An arginine on a strand of the target, an endonuclease from Prokaryotic dsDNA virus sp., stood where two loops of a nanobody converged. Its side chain offered both a positive charge and a long stem for hydrophobic packing. Nothing was measured in a laboratory: every structure and outcome described here was computed.

The target's sequence was: MSIRFENKKDLERENKAVSFFCKLYGFTFKKLGDNDVDFAIIKNNRIICYLEVKGRNRYLNDCYPLPVAIRKLLKLSDKRLNPVMLWACYDGIIFSRVELLKGEIKTGGRKPRVGSTNDIEIMAYYDKDKNLIEVKYEMQKL

The starting nanobody's sequence was: EVQLVESGGGVVQPGGSLRLSCVASRITDFLNVRAWYRQTPGNQRDWLATIIGETRKNYADSVKGRFTVSRDNAKNTVYLQMNSLRPEDTALYYCRDLQSNYWGQGTLVTVSS

Backbone model:
């Protein structure tokens, strides 16, 4: 089924993004269960943060604002987890500690309905800003 | 609680070199993204260089090839090596930690005959 191949490509892009992030810092990672935050990030055999990955079907130069459902961010509300949000774009990654994210909260994210109630969600939208760290996969030429 | 302290500024002749240091009093941000800026009177702070994690470095076009950013994690220190200095490099140089959004107080570099 074609949808399985699309999900596999999305998973591969997310795994590439987490691996690249970890290489930037000399970290390793462990994937957590499906009902939890996506990854525990490890250095020196200790968990240093928890990381949520969201694929973004955009390039870095055309991905803002970054929408996230508030429901998903609530899983990362415990500061003791040092939570990090990571967006996996086509050509690189964007990340920040969740506690530093500053965005506008709006209703949005409507979906086509088939015999169901409205799917209005409360969304956070993050514009490009100094606290969002962008790293392209390709290095800057010198 | 986290303090950034820049040092290494001074007076140098054109064509000379200086190395700036930015020491963090403690590590509070494990992402540890450090950037260098400079400011001349009456102007906004200009971004110069960023070091992300262990290996990724980015530079403004105006300093590329002349300035090099590096870090020593054991000392919680980021360096800016400035070569081939010009009078227009005269400025107050600032260090910034992006994830804590904290700035140092700056170190003055004067390039003059």
């Amino acid at each position: 089924m074609s949808i399985r191949f699309e999900n596999k490509k999305d998973l591969e892009r997310e795994n590439k993004a987490v691996s690249f992030f970890c290489k930037l810092y000399g970290f390793t990672f462990k994937k957590l269960g499906d009902n939890d935050v996506d990854f525990a990030i490890i250095k020196n055999n200790r968990i240093i943060c928890y990381l949520e990955v969201k694929g973004r079907n955009r390039y870095l130069n055309d991905c803002y604002p970054l929408p996230v459902a508030i429901r998903k961010l609530l899983k990362l509300s415990d500061k003791r987890l040092n939570p990090v949000m990571l967006w996996a774009c086509y050509d690189g990654i964007i990340f920040s500690r969740v506690e530093l994210l500053k965005g506008e909260i709006k209703t949005g994210g409507r979906k086509p309905r088939v015999g169901s109630t409205n799917d209005i969600e409360i969304m956070a939208y993050y514009d490009k800003d100094k606290n969002l760290i962008e790293v392209k996969y390709e290095m800057q030429k010198l | 609680e986290v303090q950034l302290v820049e040092s290494g500024g001074g007076v140098v002749q054109p064509g000379g070199s200086l190395r700036l240091s930015c020491v963090a009093s403690r590590i509070t941000d494990f992402l540890n993204v450090r950037a260098w800026y400079r400011q001349t009177p009456g102007n906004q702070r200009d971004w110069l260089a960023t070091i992300i994690g262990e290996t990724r470095k980015n530079y403004a076009d105006s300093v590329k090839g002349r300035f090099t950013v590096s870090r020593d994690n054991a000392k919680n220190t980021v360096y800016l090596q400035m070569n081939s200095l010009r009078p227009e490099d005269t400025a107050l140089y600032y260090c910034r930690d992006l994830q804590s959004n904290y700035w140092g107080q700056g170190t003055l570099v004067t390039v003059s005959s």

With each chain numbered sequentially, that arginine was the target's Arg97. In the binder's CDR1 loop, Asp29 formed a salt bridge with it, while Phe30 and Leu31 lay against it. Gln99 of CDR3 hydrogen-bonded to its backbone. CDR2 stretched from the target's helix at Leu24 and Tyr25 to its C-terminal tail. This design was the first baseline, and any variant predicted to bind better took its place.

With p.Tyr59Thr in CDR2 and p.Gln99Tyr in CDR3, the binding outlook was likely negative. The binder's Gln99 had hydrogen-bonded to the target's backbone at Arg97 and Asn131, whereas tyrosine merely rested against the target's Leu100. Threonine at position 59 lost a main-chain bond to the target's Gln140. Either loss could have accounted for the decline.

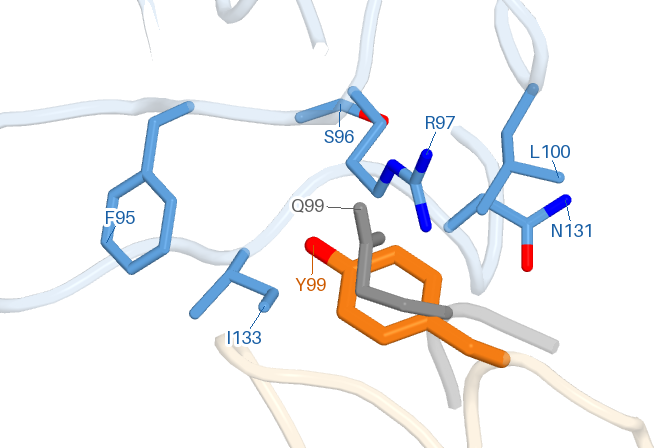
The p.Gln99Tyr mutation, with the old side chain gray, the new one orange, and target residues including Arg97, Leu100 and Asn131 blue. Only one of the repeated predictions is pictured each time, with dashes for its possible hydrogen bonds; the text counts only contacts that most of the models share.

For p.Gly53Phe and p.Glu54Trp in CDR2, with p.Ser100Gln in CDR3, predicted binding was far lower. The binder's Gly53 and Glu54 had lain beside the target's Leu24 and Tyr25, with Glu54 bonded to Leu24 backbone to backbone. The variant could not be placed reliably, so crowding of the helix by two large rings remained a conjecture.

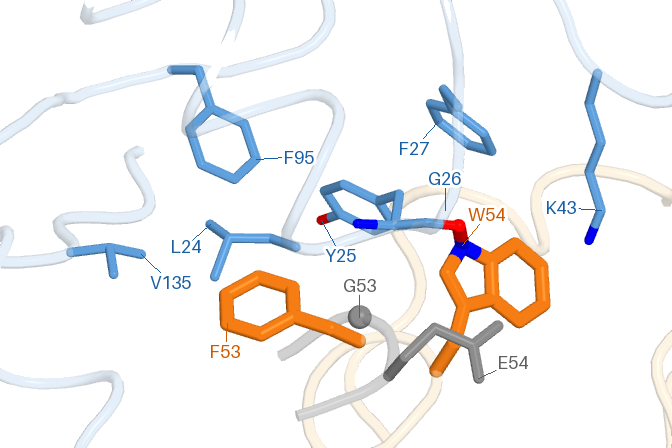
The p.Gly53Phe and p.Glu54Trp mutations near the target's Leu24, Tyr25 and Phe27.

Together, p.Asn58Gln in CDR2 and p.Ser100Asn in CDR3 were predicted to strengthen binding. Neither original residue had engaged the target much. Glutamine, longer than asparagine by a methylene, reached the backbone of the target's Glu134, and the new asparagine hydrogen-bonded to the target's Arg97. Either amide may have helped, and both entered the baseline.

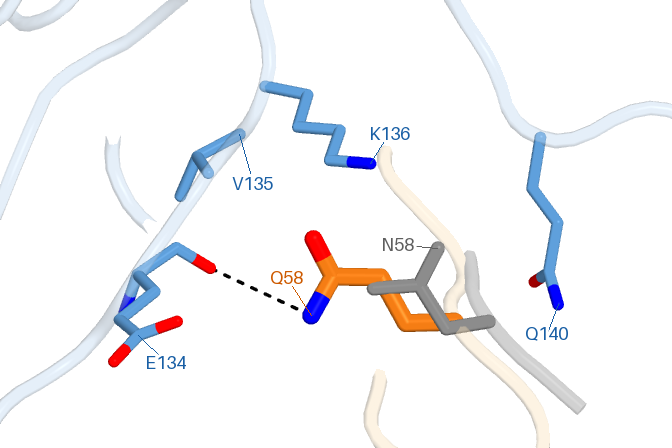
The p.Asn58Gln mutation with the target's Glu134, Val135, Lys136 and Gln140.

Given p.Leu31Lys and p.Asn32Met in CDR1 and p.Lys57Asn in CDR2, the variant was expected to fall far short of the baseline. The binder's Leu31 had nestled among the target's Phe21, Tyr25, Phe95 and Arg97. Lysine would bring a positive charge into this largely aromatic pocket, next to an arginine. That was a plausible cause, though no dependable structure emerged to support it.

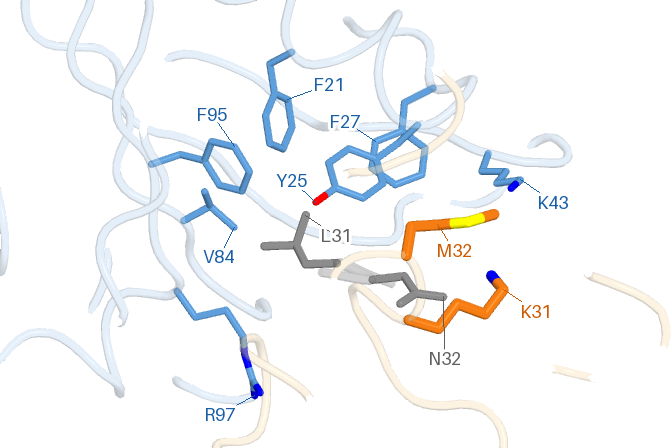
The p.Leu31Lys and p.Asn32Met mutations, overlaid on the earlier pose, with the target's Phe21, Tyr25, Phe95 and Arg97.

The binding outlook for p.Thr28Ile in CDR1, p.Tyr59Trp in CDR2 and p.Leu98Ile in CDR3 was likely positive. Tryptophan preserved the main-chain bond to the target's Gln140 and spread its larger ring over that residue as well as Leu142. The binder's Ile98 touched the target's Asn131 in addition to Ile133, while position 28 still had no lasting partner. Broader packing probably contributed, and all three mutations were carried forward.

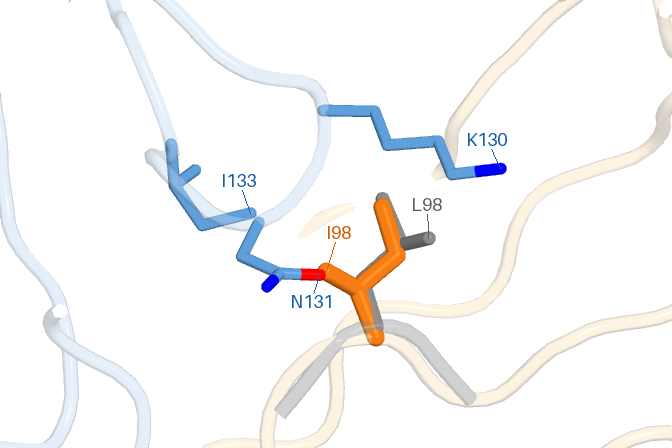
The p.Leu98Ile mutation beside the target's Lys130, Asn131 and Ile133.

For p.Ile52Asp and p.Arg56Asn in CDR2, with p.Arg96Ser in CDR3, computed binding was much lower. The binder's Ile52 had covered the target's Tyr25 and Ile133, a poor setting for a carboxylate. Its Arg56 had extended to the target's backbone at Lys136 and Glu138, probably beyond the reach of asparagine, and its Arg96 had bonded to the target's Asn131. No credible complex was obtained, and the effects could not be separated.

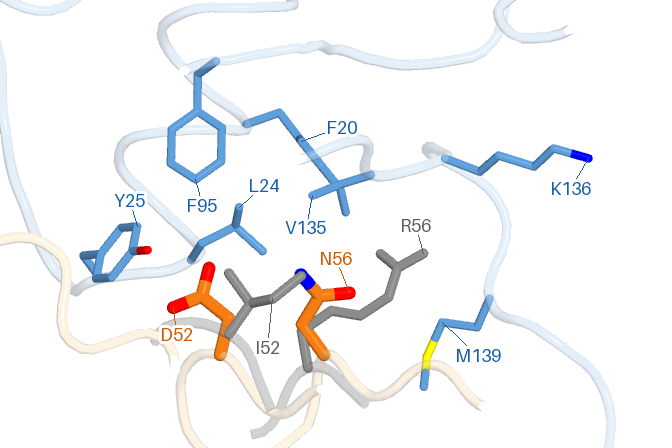
The p.Ile52Asp and p.Arg56Asn mutations, overlaid on the earlier pose, with the target's Tyr25, Phe95, Val135 and Met139.

The combination of p.Phe30Tyr in CDR1, p.Arg56Lys in CDR2 and p.Arg96Leu in CDR3 was predicted to weaken binding. Tyrosine added hydrogen bonds to the target's Asn82 and Arg97, and leucine traded a bond to Asn131 for packing against Lys130. Lysine, lacking arginine's branched guanidinium group, gave up the bonds to the target's backbone and the contact with its Met139. The binder's Trp59 also let go of the tail, suggesting that losses there outweighed the gains.

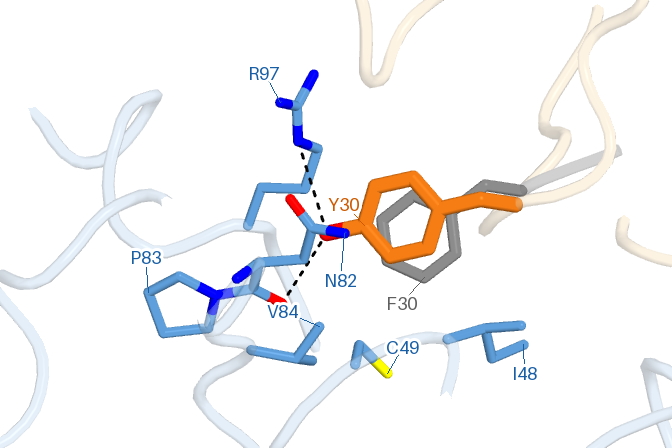
The p.Phe30Tyr mutation among the target's Cys49, Asn82, Val84 and Arg97.

Given p.Leu31Ile in CDR1 and p.Gln99Asn in CDR3, the variant was expected to bind less well than the baseline. Isoleucine stayed in the aromatic pocket but lost touch with the target's Arg97. Asparagine still leaned on that arginine, yet made none of glutamine's hydrogen bonds to the target's Ser96, Arg97 and Asn131. Its amide apparently sat on too short a stem, although either mutation could have been costly.

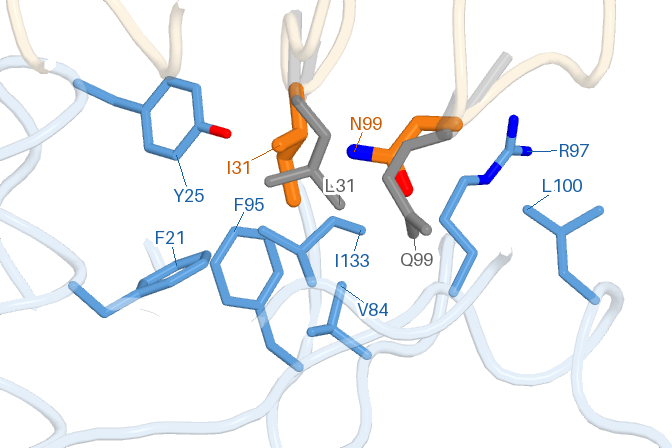
The p.Leu31Ile and p.Gln99Asn mutations with the target's Phe21, Tyr25, Phe95 and Arg97.

With p.Asn32Asp in CDR1 and p.Glu54Asp in CDR2, the binding outlook was likely neutral. These positions bonded through their own main chains, to the target's Tyr25 and Leu24 respectively, and both bonds survived. Such contacts can be indifferent to a modest change of side chain. The baseline was left as it stood.

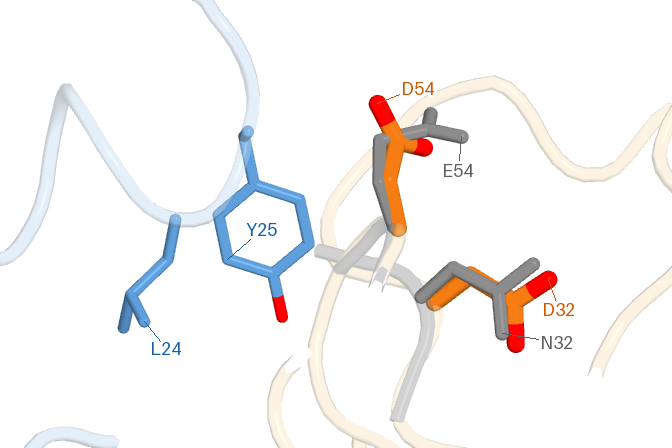
The p.Asn32Asp and p.Glu54Asp mutations beside the target's Leu24 and Tyr25.

For p.Leu31Arg and p.Asn32Asp in CDR1, with p.Ile98Ala in CDR3, modelled binding was lower. The new arginine lost leucine's contacts with the target's Phe21 and Tyr25 and brought a like charge close to its Arg97. Aspartate now only grazed the target's Tyr25, and alanine scarcely reached its Asn131 and Ile133. Since p.Asn32Asp had been tolerated earlier, the other mutations seemed the likelier causes.

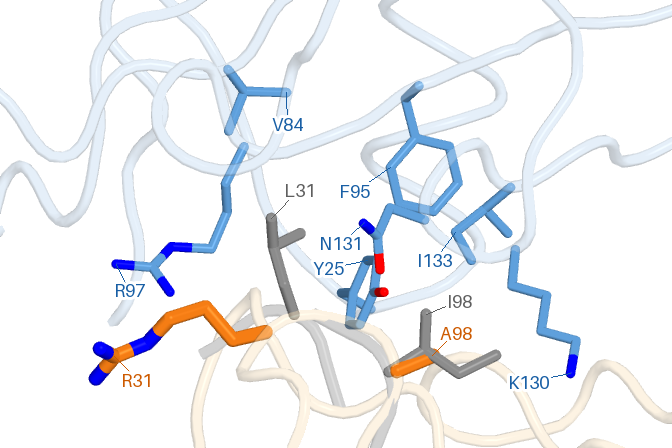
The p.Leu31Arg and p.Ile98Ala mutations with the target's Tyr25, Arg97, Asn131 and Ile133.

Introducing p.Asn32Pro in CDR1, p.Thr55Ser in CDR2 and p.Arg96Thr in CDR3 was predicted to strengthen binding. Proline kept the main-chain bond to the target's Tyr25 and also packed against it, while the binder's Leu31 and Ile52 settled onto the target's Phe95. Neither Ser55 nor Thr96 of the binder made a persistent contact, so the arginine's bond to the target's Asn131 appeared dispensable. Proline may have stiffened the loop in a useful shape, but its share was not isolated. All three mutations joined the baseline.

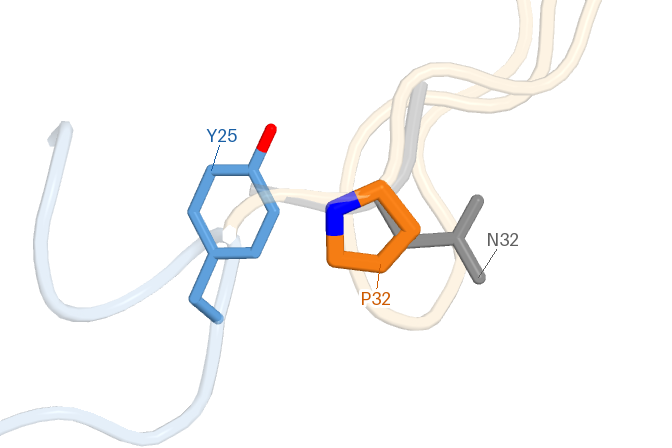
The p.Asn32Pro mutation next to the target's Tyr25.

Given p.Gly53Val in CDR2 with p.Ile98Glu and p.Gln99Glu in CDR3, the variant was expected to trail the baseline by a wide margin. Its position on the target was uncertain, leaving only chemical inference. Glutamate at 98 would put charge against the target's hydrophobic Ile133, and at 99 its side chain could not donate hydrogen bonds to backbone carbonyls as glutamine can. Valine also added bulk beside the target's helix.

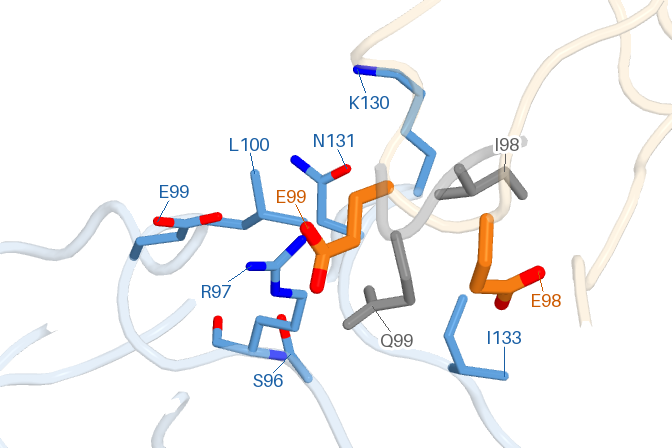
The p.Ile98Glu and p.Gln99Glu mutations, overlaid on the earlier pose, with the target's Ser96, Arg97, Asn131 and Ile133.

The binding outlook for p.Pro32Phe in CDR1, with p.Gly53Arg and p.Glu54Ser in CDR2, was likely to be strongly negative. Phenylalanine did not reproduce proline's packing against the target's Tyr25. Arginine met that residue instead, but the neighbouring serine lost the backbone bond to the target's Leu24. The binder's Leu31, Val33 and Ile52 all left the target's Phe95, as though the larger side chains had propped the interface open.

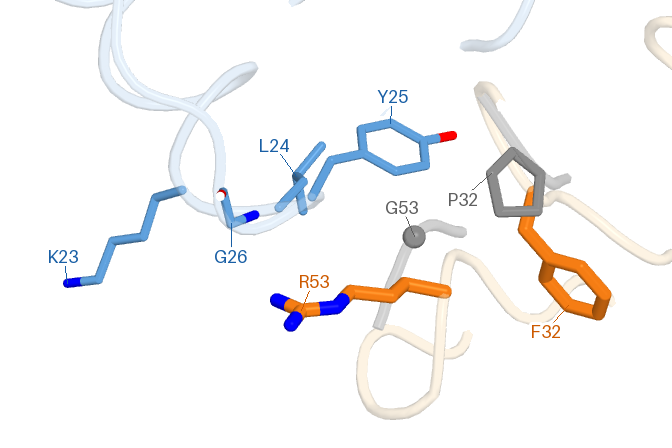
The p.Pro32Phe and p.Gly53Arg mutations near the target's Leu24, Tyr25 and Gly26.

For p.Phe30Val in CDR1, with p.Ile52Leu and p.Gly53Tyr in CDR2, predicted binding was far lower. Valine did not fill the phenyl ring's place against the target's Cys49, Asn82 and Arg97. Leucine touched the target's Leu24 and Val135 but abandoned its Tyr25, Phe95 and Ile133. Once again a large residue at binder position 53 met the target's Tyr25 while the backbone bond from position 54 disappeared.

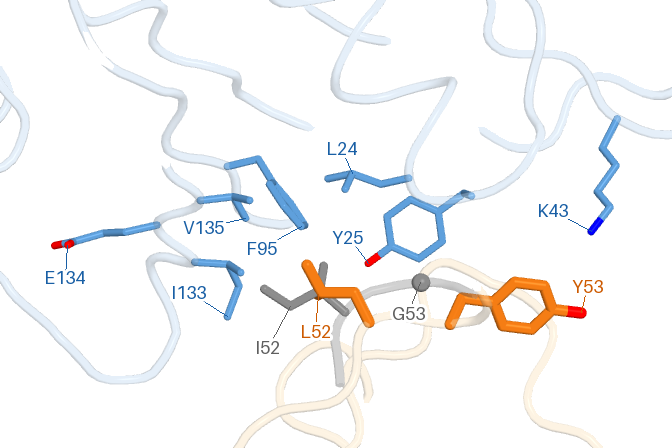
The p.Ile52Leu and p.Gly53Tyr mutations with the target's Leu24, Tyr25, Phe95 and Val135.

Pairing p.Pro32Gly in CDR1 with p.Ile52Asp in CDR2 was predicted to weaken binding greatly. Glycine removed the ring that had rested on the target's Tyr25 and presumably loosened the loop. Aspartate introduced charge where isoleucine had covered the target's Tyr25, Phe95, Ile133 and Val135. Stripping water from a carboxylate is costly, but without a trustworthy structure that explanation stayed tentative.

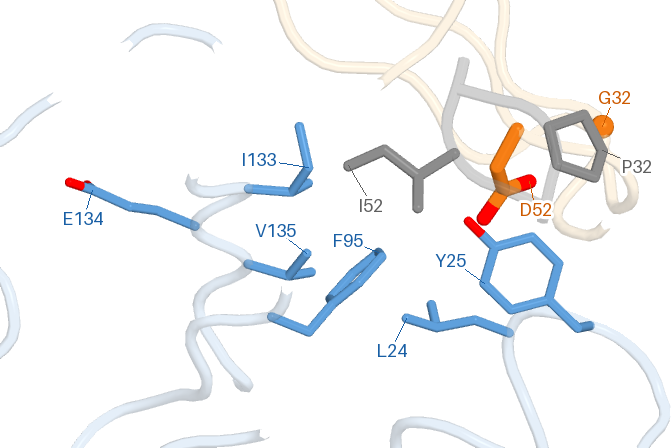
The p.Pro32Gly and p.Ile52Asp mutations, overlaid on the earlier pose, with the target's Tyr25, Phe95, Ile133 and Val135.

Given p.Leu31Val in CDR1 with p.Glu54Ser and p.Trp59Asp in CDR2, the variant was expected to fall well short of the baseline. Serine retained the backbone bond to the target's Leu24, but valine no longer engaged the aromatic pocket and aspartate did not hold the tail. The nanobody shifted, and its Phe30 moved from the target's Cys49, Asn82 and Arg97 to Phe21, Tyr25 and Phe27, perhaps taking up space that leucine had vacated.

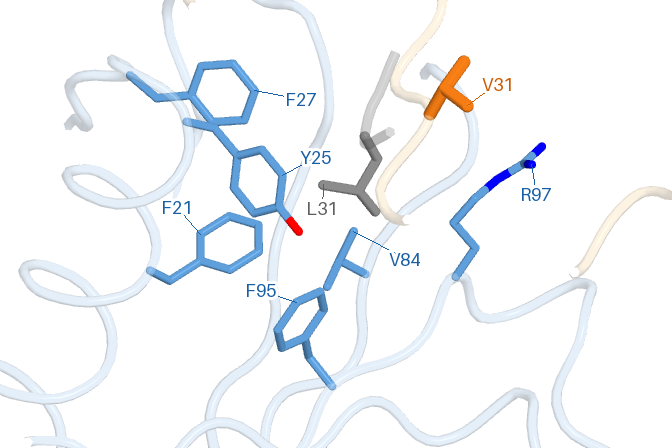
The p.Leu31Val mutation with the target's Phe21, Tyr25, Phe27 and Phe95.

The best design overall was the baseline reached with p.Asn32Pro, p.Thr55Ser and p.Arg96Thr, which also carried p.Thr28Ile, p.Asn58Gln, p.Tyr59Trp, p.Leu98Ile and p.Ser100Asn. It was predicted, in a confidently modelled complex, to bind far better than the starting nanobody.

Its sequence was: EVQLVESGGGVVQPGGSLRLSCVASRIIDFLPVRAWYRQTPGNQRDWLATIIGESRKQWADSVKGRFTVSRDNAKNTVYLQMNSLRPEDTALYYCTDIQNNYWGQGTLVTVSS

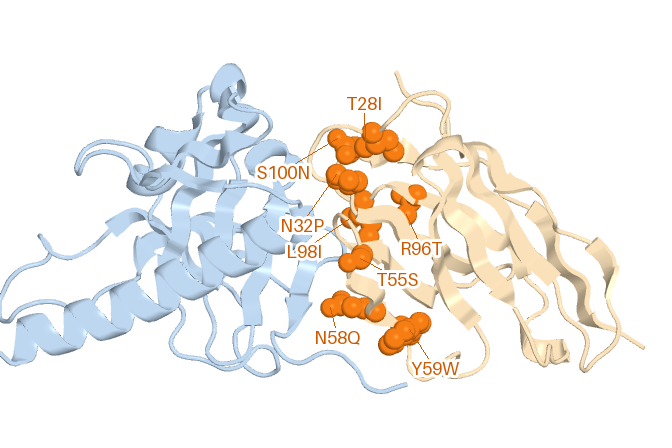
The whole final complex, with the target pale blue, the binder pale orange, and side chains that differ from the start as orange spheres.

The predictions favored a binder with a hydrophobic centre: Leu31, Val33 and Ile52 over the target surface formed by Phe21, Tyr25, Phe95 and Ile133, flanked by an aromatic ring at binder position 30 and proline at 32. Around it they favored polar side chains long enough to reach the target's backbone, namely Arg56, Gln58 and Gln99, with Asn100 bonding to the target's Arg97. At the edges, the binder's Trp59 and Ile98 supplied broad packing.

They disfavored variants that put charge at binder positions 31, 52, 98 or 99, replaced Gly53 with anything bulkier, or shortened the side chains at 56 and 99. Even exchanges between leucine and isoleucine at 31 and 52 accompanied weaker predicted binding. Because the mutations always came in groups, these preferences rested on recurring patterns, and no single residue's contribution was established.